Substitutions in a minibinder against acylphosphatase

Our target was acylphosphatase from Lactobacillaceae: MKPTLELIAFGTVQGVGFRWATKQIADQLGLNGSVTNLADGSVKILAQGDHHKLDQLVQQIKTAPTSAAEVTDVSLRFIKHDEFKGFSVN

The binder started as: MEIYKSIYEFPSGRVRGYVPVLFPDGDFASPSFQFDEKEYREKKEEIEREAEEYIERIERLDPDDPEDRERIEEILEEMKEYLERQ

Predicted starting complex, target first:
């Protein structure tokens, strides 16, 4: 089990390239994890890696990683999760 | 022992944050909190000062000492309750 940031993004975040942009950011930062659309229209991001890189991910997500997206709110918590290999879009 | 603090303000008027504490034995604790921007703006200096004071109290303790480890966990619980009520 590894310390894992759970970030749930709310707003205009589905159907706007959000998950793919998130993967590009995570890959550039060297973070492992996944990004998943949720049934309520939000997006869940699970990320593992260096804390400073995790902070950079949150900053980029909150400012919306695509021009079509708008992030109105983010829910954060730190959970235990099995280790991810790479960063996947689900 | 590694302790981090991140607090984020969103255009929606919400403020979110977390304080992960990574223990030397590989365990962790991570109080997290939220409140609206108006409350944060009115109490920003108090909230940030209080969070730093909790962190400083934890940093003085030895996570390998059983009594100090118990005290760290008590301080983290106290911090979470305080910050979530803001």
């Amino acid at each position: 089990m590894k310390p894992t940031l759970e970030l749930i993004a709310f707003g205009t975040v589905q159907g706007v390239g959000f998950r793919w942009a998130t993967k590009q950011i995570a890959d550039q930062l060297g973070l492992n994890g996944s990004v998943t659309n949720l049934a309520d229209g939000s997006v869940k991001i699970l990320a593992q890696g260096d804390h400073h890189k995790l902070d950079q991910l949150v900053q980029q997500i909150k400012t919306a990683p695509t021009s079509a997206a708008e992030v109105t709110d983010v829910s954060l918590r730190f959970i235990k999760h099995d280790e991810f290999k790479g960063f996947s879009v689900n | 022992m590694e302790i981090y603090k991140s607090i984020y303000e969103f255009p929606s008027g919400r403020v979110r944050g977390y304080v992960p504490v990574l223990f030397p034995d590989g365990d962790f604790a991570s109080p997290s909190f939220q409140f609206d921007e108006k409350e944060y703006r009115e109490k920003k200096e108090e909230i940030e000062r209080e969070a730093e004071e909790y962190i400083e109290r934890i940093e003085r303790l030895d996570p390998d000492d059983p009594e100090d480890r118990e005290r760290i966990e008590e301080i983290l619980e106290e911090m979470k309750e305080y910050l979530e009520r803001q």

Every structure and every effect on binding described here was computed rather than measured.

The first design combined P20I, K44R and E48L. The binder's Pro20, in the second strand, rested on the target's Phe78, while its first-helix Lys44 and Glu48 made no lasting target contact. What followed was enhanced predicted binding, and this became the template for further substitutions. Ile20 still lay against Phe78, and other contacts with the target's His51 and Leu76 were lost. Isoleucine may suit a strand better than proline, but no single substitution could be credited.

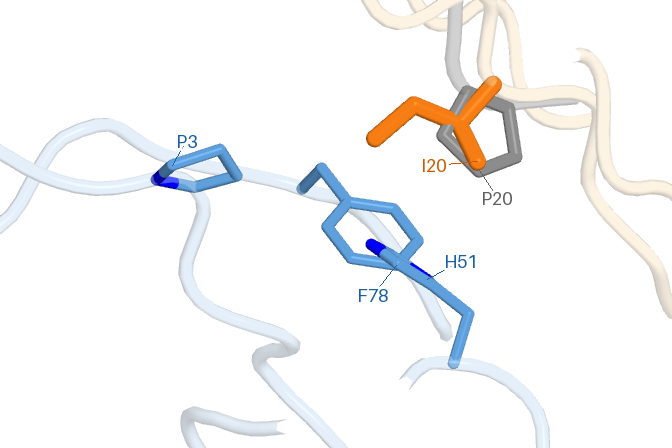
P20I, with the old side chain gray, the new one orange, and the target's Pro3, His51 and Phe78 blue. In every panel, a dashed line is a polar contact in that particular model; the description keeps to bonds found in a majority of the models.

Next came S32T in the third strand, where serine hydrogen-bonded to the backbone of the target's Leu76. Once it was made, the binder was predicted to grip more tightly than the template, and the substitution was kept. Threonine leaned on the target's Arg77 instead, so its extra methyl group may have supplied useful packing.

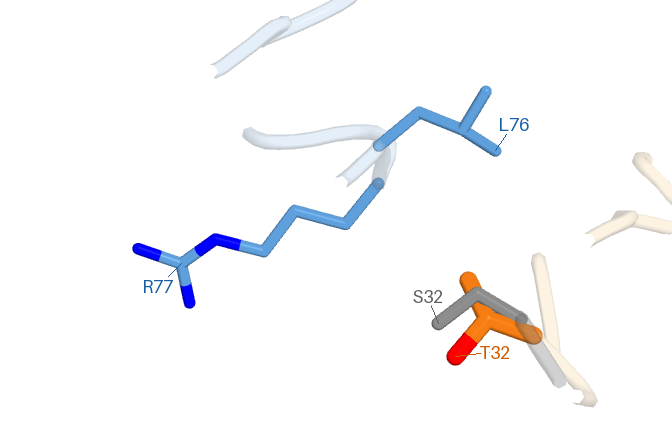
S32T beside the target's Leu76 and Arg77.

Y18E replaced a second-strand tyrosine that hydrogen-bonded to the target's His51 and lay against His51, Leu76 and Phe78. Predicted binding was far down, and the template stood. The binder could not be placed reliably on the target, leaving no contacts to inspect. Presumably a charged glutamate was a poor replacement for a ring covering largely hydrophobic surface.

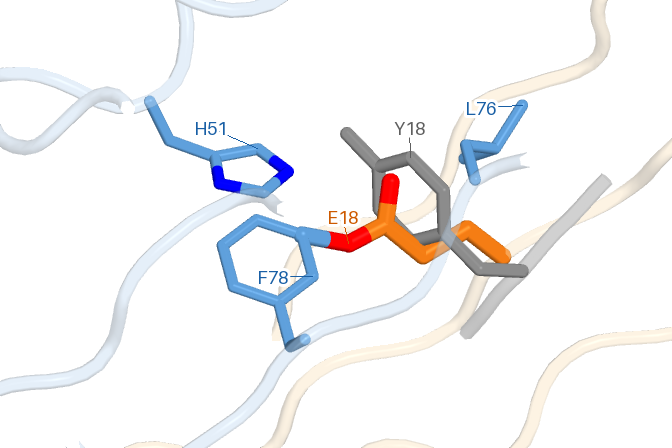
Y18E with the target's His51, Leu76 and Phe78.

The third strand was then changed by T32S and F35M. The binder's Thr32 had touched the target's Arg77, while its Phe35 had no steady partner on the target. Modelled binding improved, giving a new template. Neither new residue held a target contact. With serine restored, this design differed from the first only by F35M, which suggested that methionine helped, perhaps through the binder's own packing.

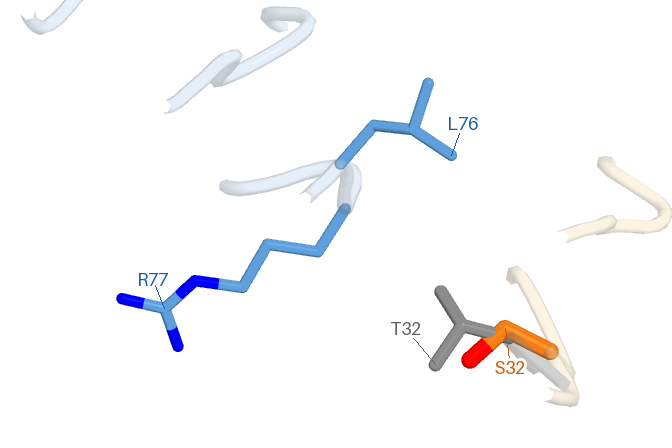
T32S near the target's Leu76 and Arg77.

D65S altered a binder loop residue that had no stable contact with the target. The expected grip was about as tight as the template's, and the substitution was not kept. Serine made no contact either, and some packing lost along the binder's second strand apparently mattered little.

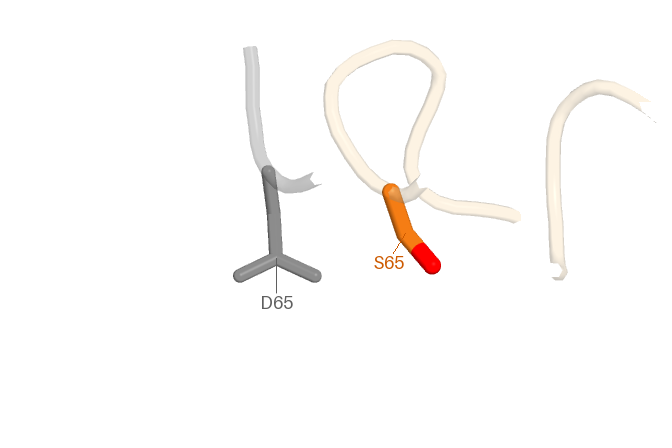
D65S, with no target residue close enough to draw.

V15A shortened a second-strand valine that likewise had no regular contact with the target. Computed binding fell steeply, so valine stayed. Alanine did not engage the target, and small packing shifts elsewhere did not explain the loss. Valine favors strands, and it may have braced the binder's sheet.

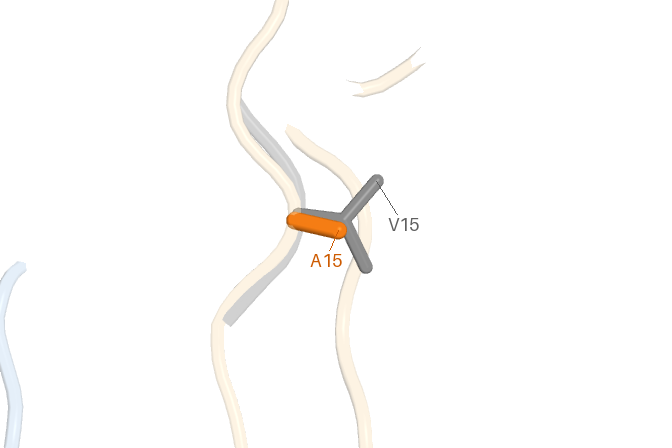
V15A, with no target residue within drawing range.

Another design brought together R44K and E52R in the binder's first helix and P66E in its second, all at positions without steady target contacts. There was no net effect on predicted binding, and the template was retained. The new side chains found no target partners either, which probably explained why the charge changes were tolerated.

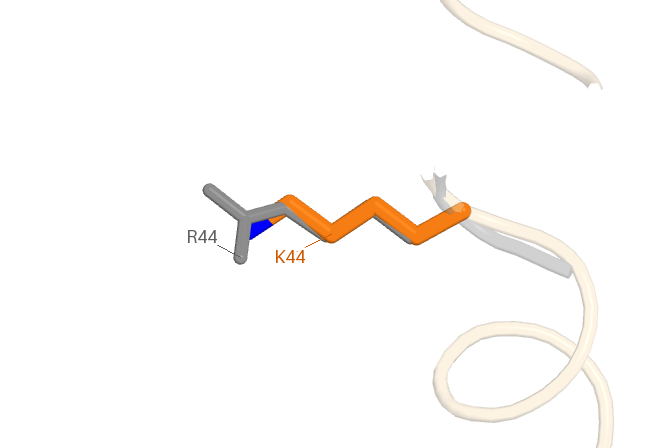
R44K, with no target residue near enough to show.

D27Y and S30E changed the third strand, where the binder's Asp27 formed a salt bridge with the target's Lys80 and its Ser30 touched the target's Phe78. This design was predicted to hold far more loosely and was dropped. Tyr27 made no lasting contact, while Glu30 lay against the target's Arg77 and Phe78 and hydrogen-bonded to the latter's backbone. The lost salt bridge was a plausible cause, but contacts with the target's Thr72 and Asp73 also went, and neither substitution was tried alone.

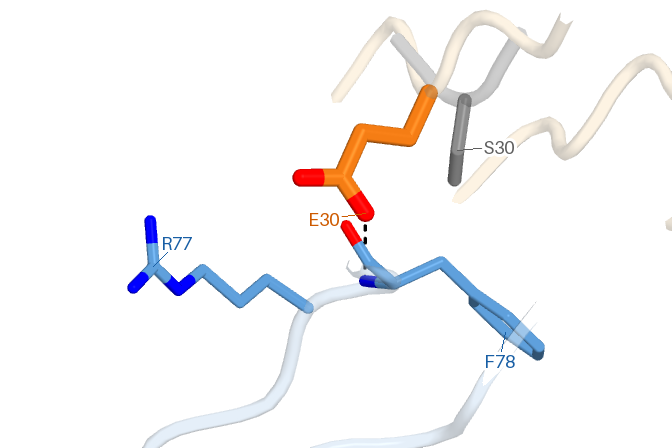
S30E beside the target's Arg77 and Phe78.

I20K replaced the isoleucine resting on the target's Phe78. Modelled binding was sharply down, and isoleucine remained. Lysine still reached Phe78 and added a hydrogen bond to the target's His51, but the binder's Leu22 lost touch with the target's Pro3. The new bond probably could not repay the cost of putting a charge in a hydrophobic patch.

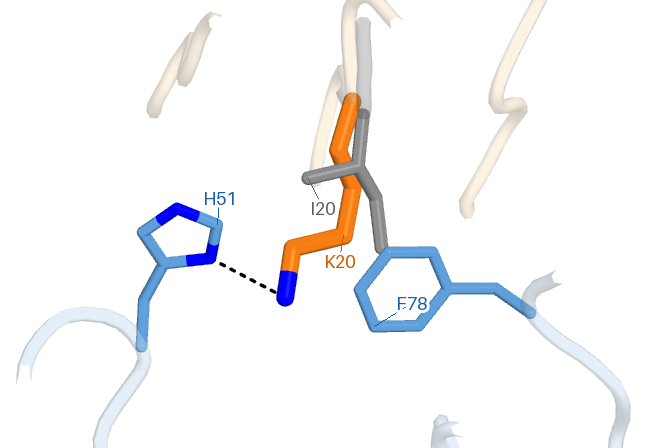
I20K with the target's His51 and Phe78.

Y8L and F10I exchanged two aromatic residues in the binder's first strand. Tyr8 had hydrogen-bonded to the target's Asp55 and covered Val58, Gln59 and Leu76, while Phe10 had met the target's Lys62, Asp73 and Val74. A large predicted impairment followed, and neither was kept. Leu8 touched the target's Val58, Lys62 and Val74, and Ile10 its Thr72, Asp73 and Val74. The Asp55 bond was gone, and the adjoining binder loop rearranged its contacts. The smaller side chains likely fitted less well, though their effects could not be separated.

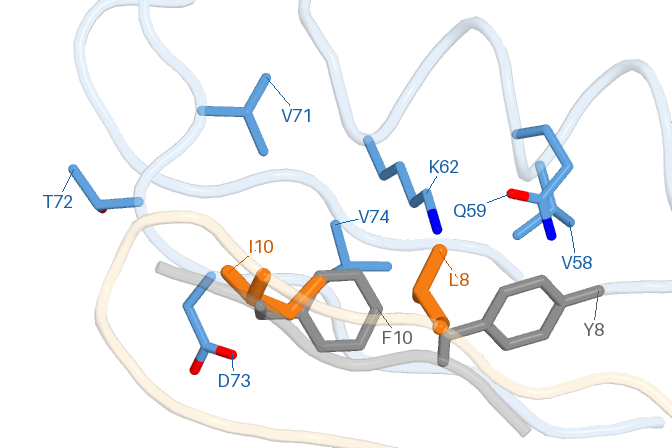
Y8L and F10I among target residues including Val58, Lys62, Thr72, Asp73 and Val74.

R16I removed a second-strand arginine that formed a salt bridge with the target's Asp73, hydrogen-bonded to its Val74 backbone, and lay along Val74 and Ser75. The binder was expected to grip more loosely, so the template stood. Isoleucine made only packing contacts, with the target's Val74 and Leu76. The binder's Arg14 took up a salt bridge to Asp73, apparently without making up for the lost polar contacts.

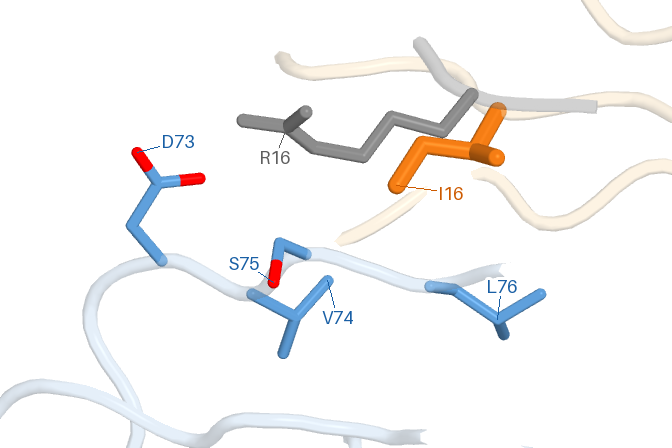
R16I facing the target's Asp73, Val74, Ser75 and Leu76.

S6Y, P11L and S30I came together. The binder's first-strand Ser6 had only grazed the target's His51 and Asp55, while its loop residue Pro11 met the target's Thr72 and its Ser30 the target's Phe78. Computed binding was far lower, and all three were discarded. No dependable bound arrangement emerged. Larger side chains may have crowded the interface, or the loop may have needed proline's rigidity.

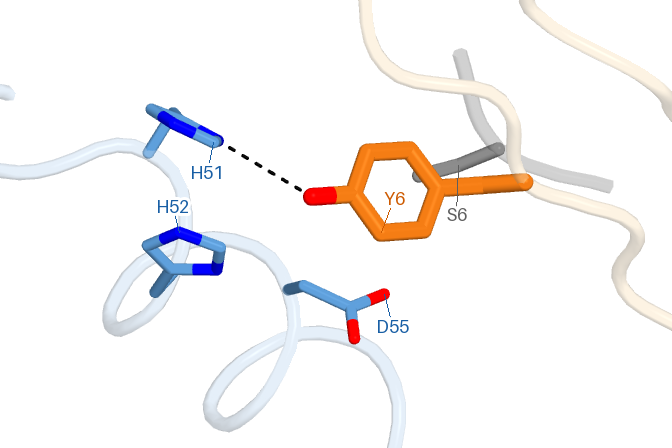
S6Y near the target's His51, His52 and Asp55.

Y8F removed just the hydroxyl from the tyrosine that hydrogen-bonded to the target's Asp55. The consequence was weaker predicted binding, and tyrosine stayed. Phenylalanine still covered the target's Val58, Gln59 and Leu76, but merely touched Asp55. Although the binder's Ser6 and Tyr18 gained hydrogen bonds to that aspartate, the original bond seemed hard to replace.

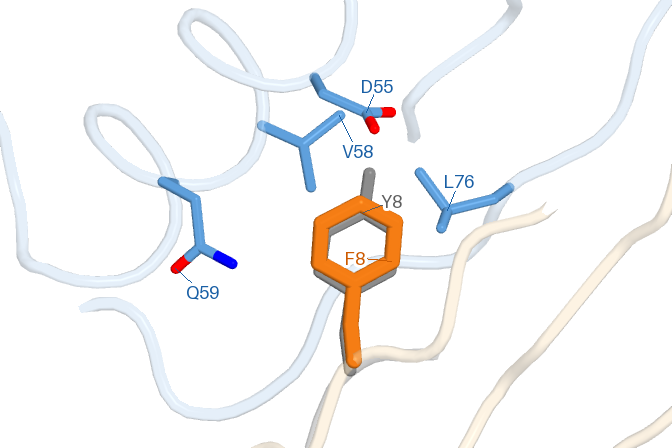
Y8F with the target's Asp55, Val58, Gln59 and Leu76.

R16H returned to the arginine paired with the target's Asp73. With histidine there, the modelled grip was much looser than the template's, and arginine was retained. Histidine preserved the packing and backbone hydrogen bond at the target's Val74 but lost the salt bridge, probably because it is shorter and mostly uncharged. Both replacements thus pointed to the value of that charge pair.

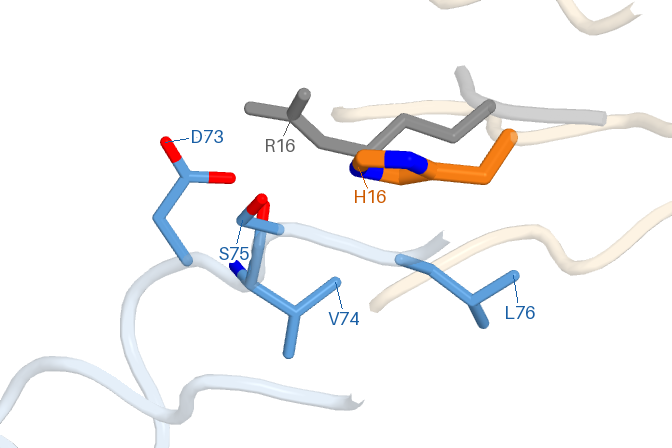
R16H facing the target's Asp73, Val74, Ser75 and Leu76.

P31I replaced a third-strand proline with no persistent target contact. Predicted binding went up, and this design became the template. Isoleucine made no steady contact itself, but the binder's Ser6, Ile20 and Ser32 gained contacts with the target's Asp55, His51 and Leu76 backbone, respectively, while some second-strand contacts faded. Removing proline may have let the strand settle more favorably.

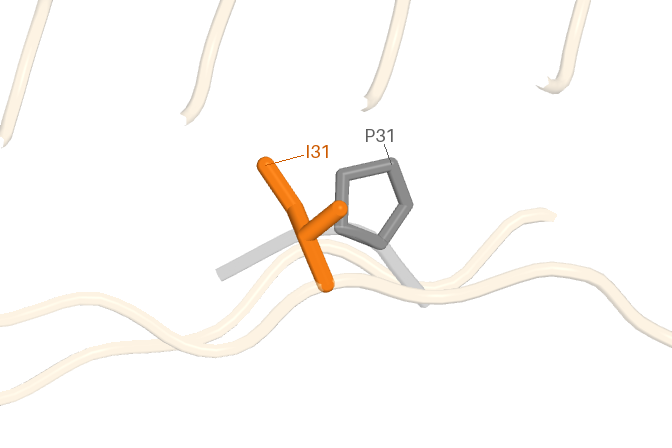
P31I, with no target residue close enough to appear.

S6N changed the first-strand serine, which by then hydrogen-bonded to the target's Asp55. Computed binding was enhanced, and the substitution was kept. Asparagine rested against Asp55 without that bond. The binder's Tyr4, Arg16 and Tyr18 gained packing with the target's His52, Asp73 and Leu5, respectively, though Arg16 lost its bond to the target's Val74 backbone. The benefit may have come from this broader adjustment.

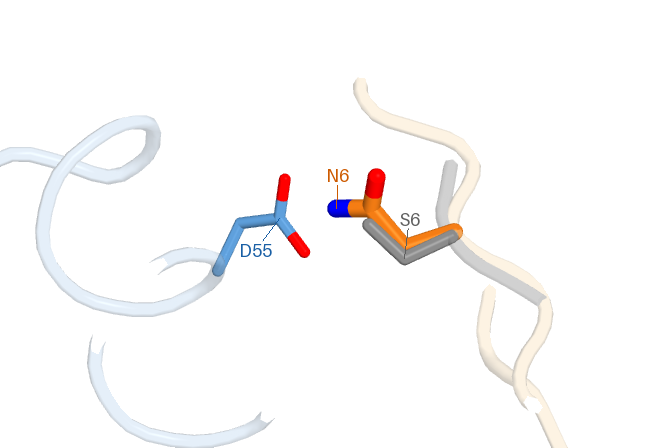
S6N beside the target's Asp55.

That design was the best overall, with predicted binding far better than at the start. It carried S6N, P20I, P31I, F35M, K44R and E48L: MEIYKNIYEFPSGRVRGYVIVLFPDGDFASISFQMDEKEYREKREEILREAEEYIERIERLDPDDPEDRERIEEILEEMKEYLERQ

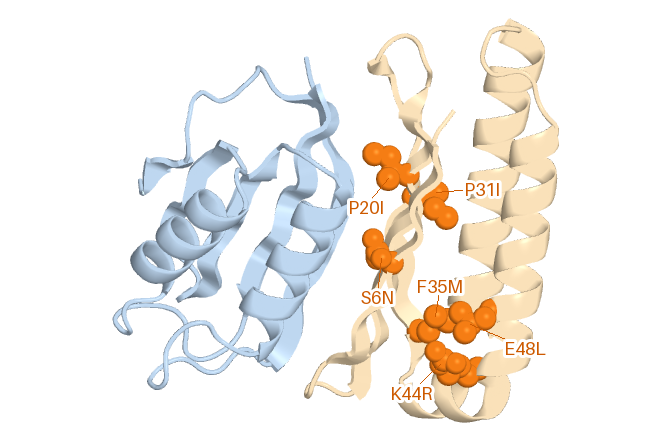
The final complex, with the target pale blue, the binder pale orange, and side chains that differ from the start as orange spheres.

So what did this target want? The predictions favored a binder sheet with aromatic and hydrophobic side chains: Tyr8 bonding to the target's Asp55, Phe10 over its Val74, Tyr18 over its Leu76 and Phe78, and Ile20 and the never-varied Phe28 around that same Phe78. They favored a long, positive side chain at binder position 16 for the target's Asp73, and possibly an acid at 27 for its Lys80. Asparagine at binder position 6 helped predicted binding, as did isoleucine at 31 and apparently methionine at 35, those two without steady target contact. The predictions argued against glutamate at binder position 18, lysine at 20, losing the hydroxyl of Tyr8 or the charge of Arg16, and trimming Val15, which seemed to matter without holding the target itself.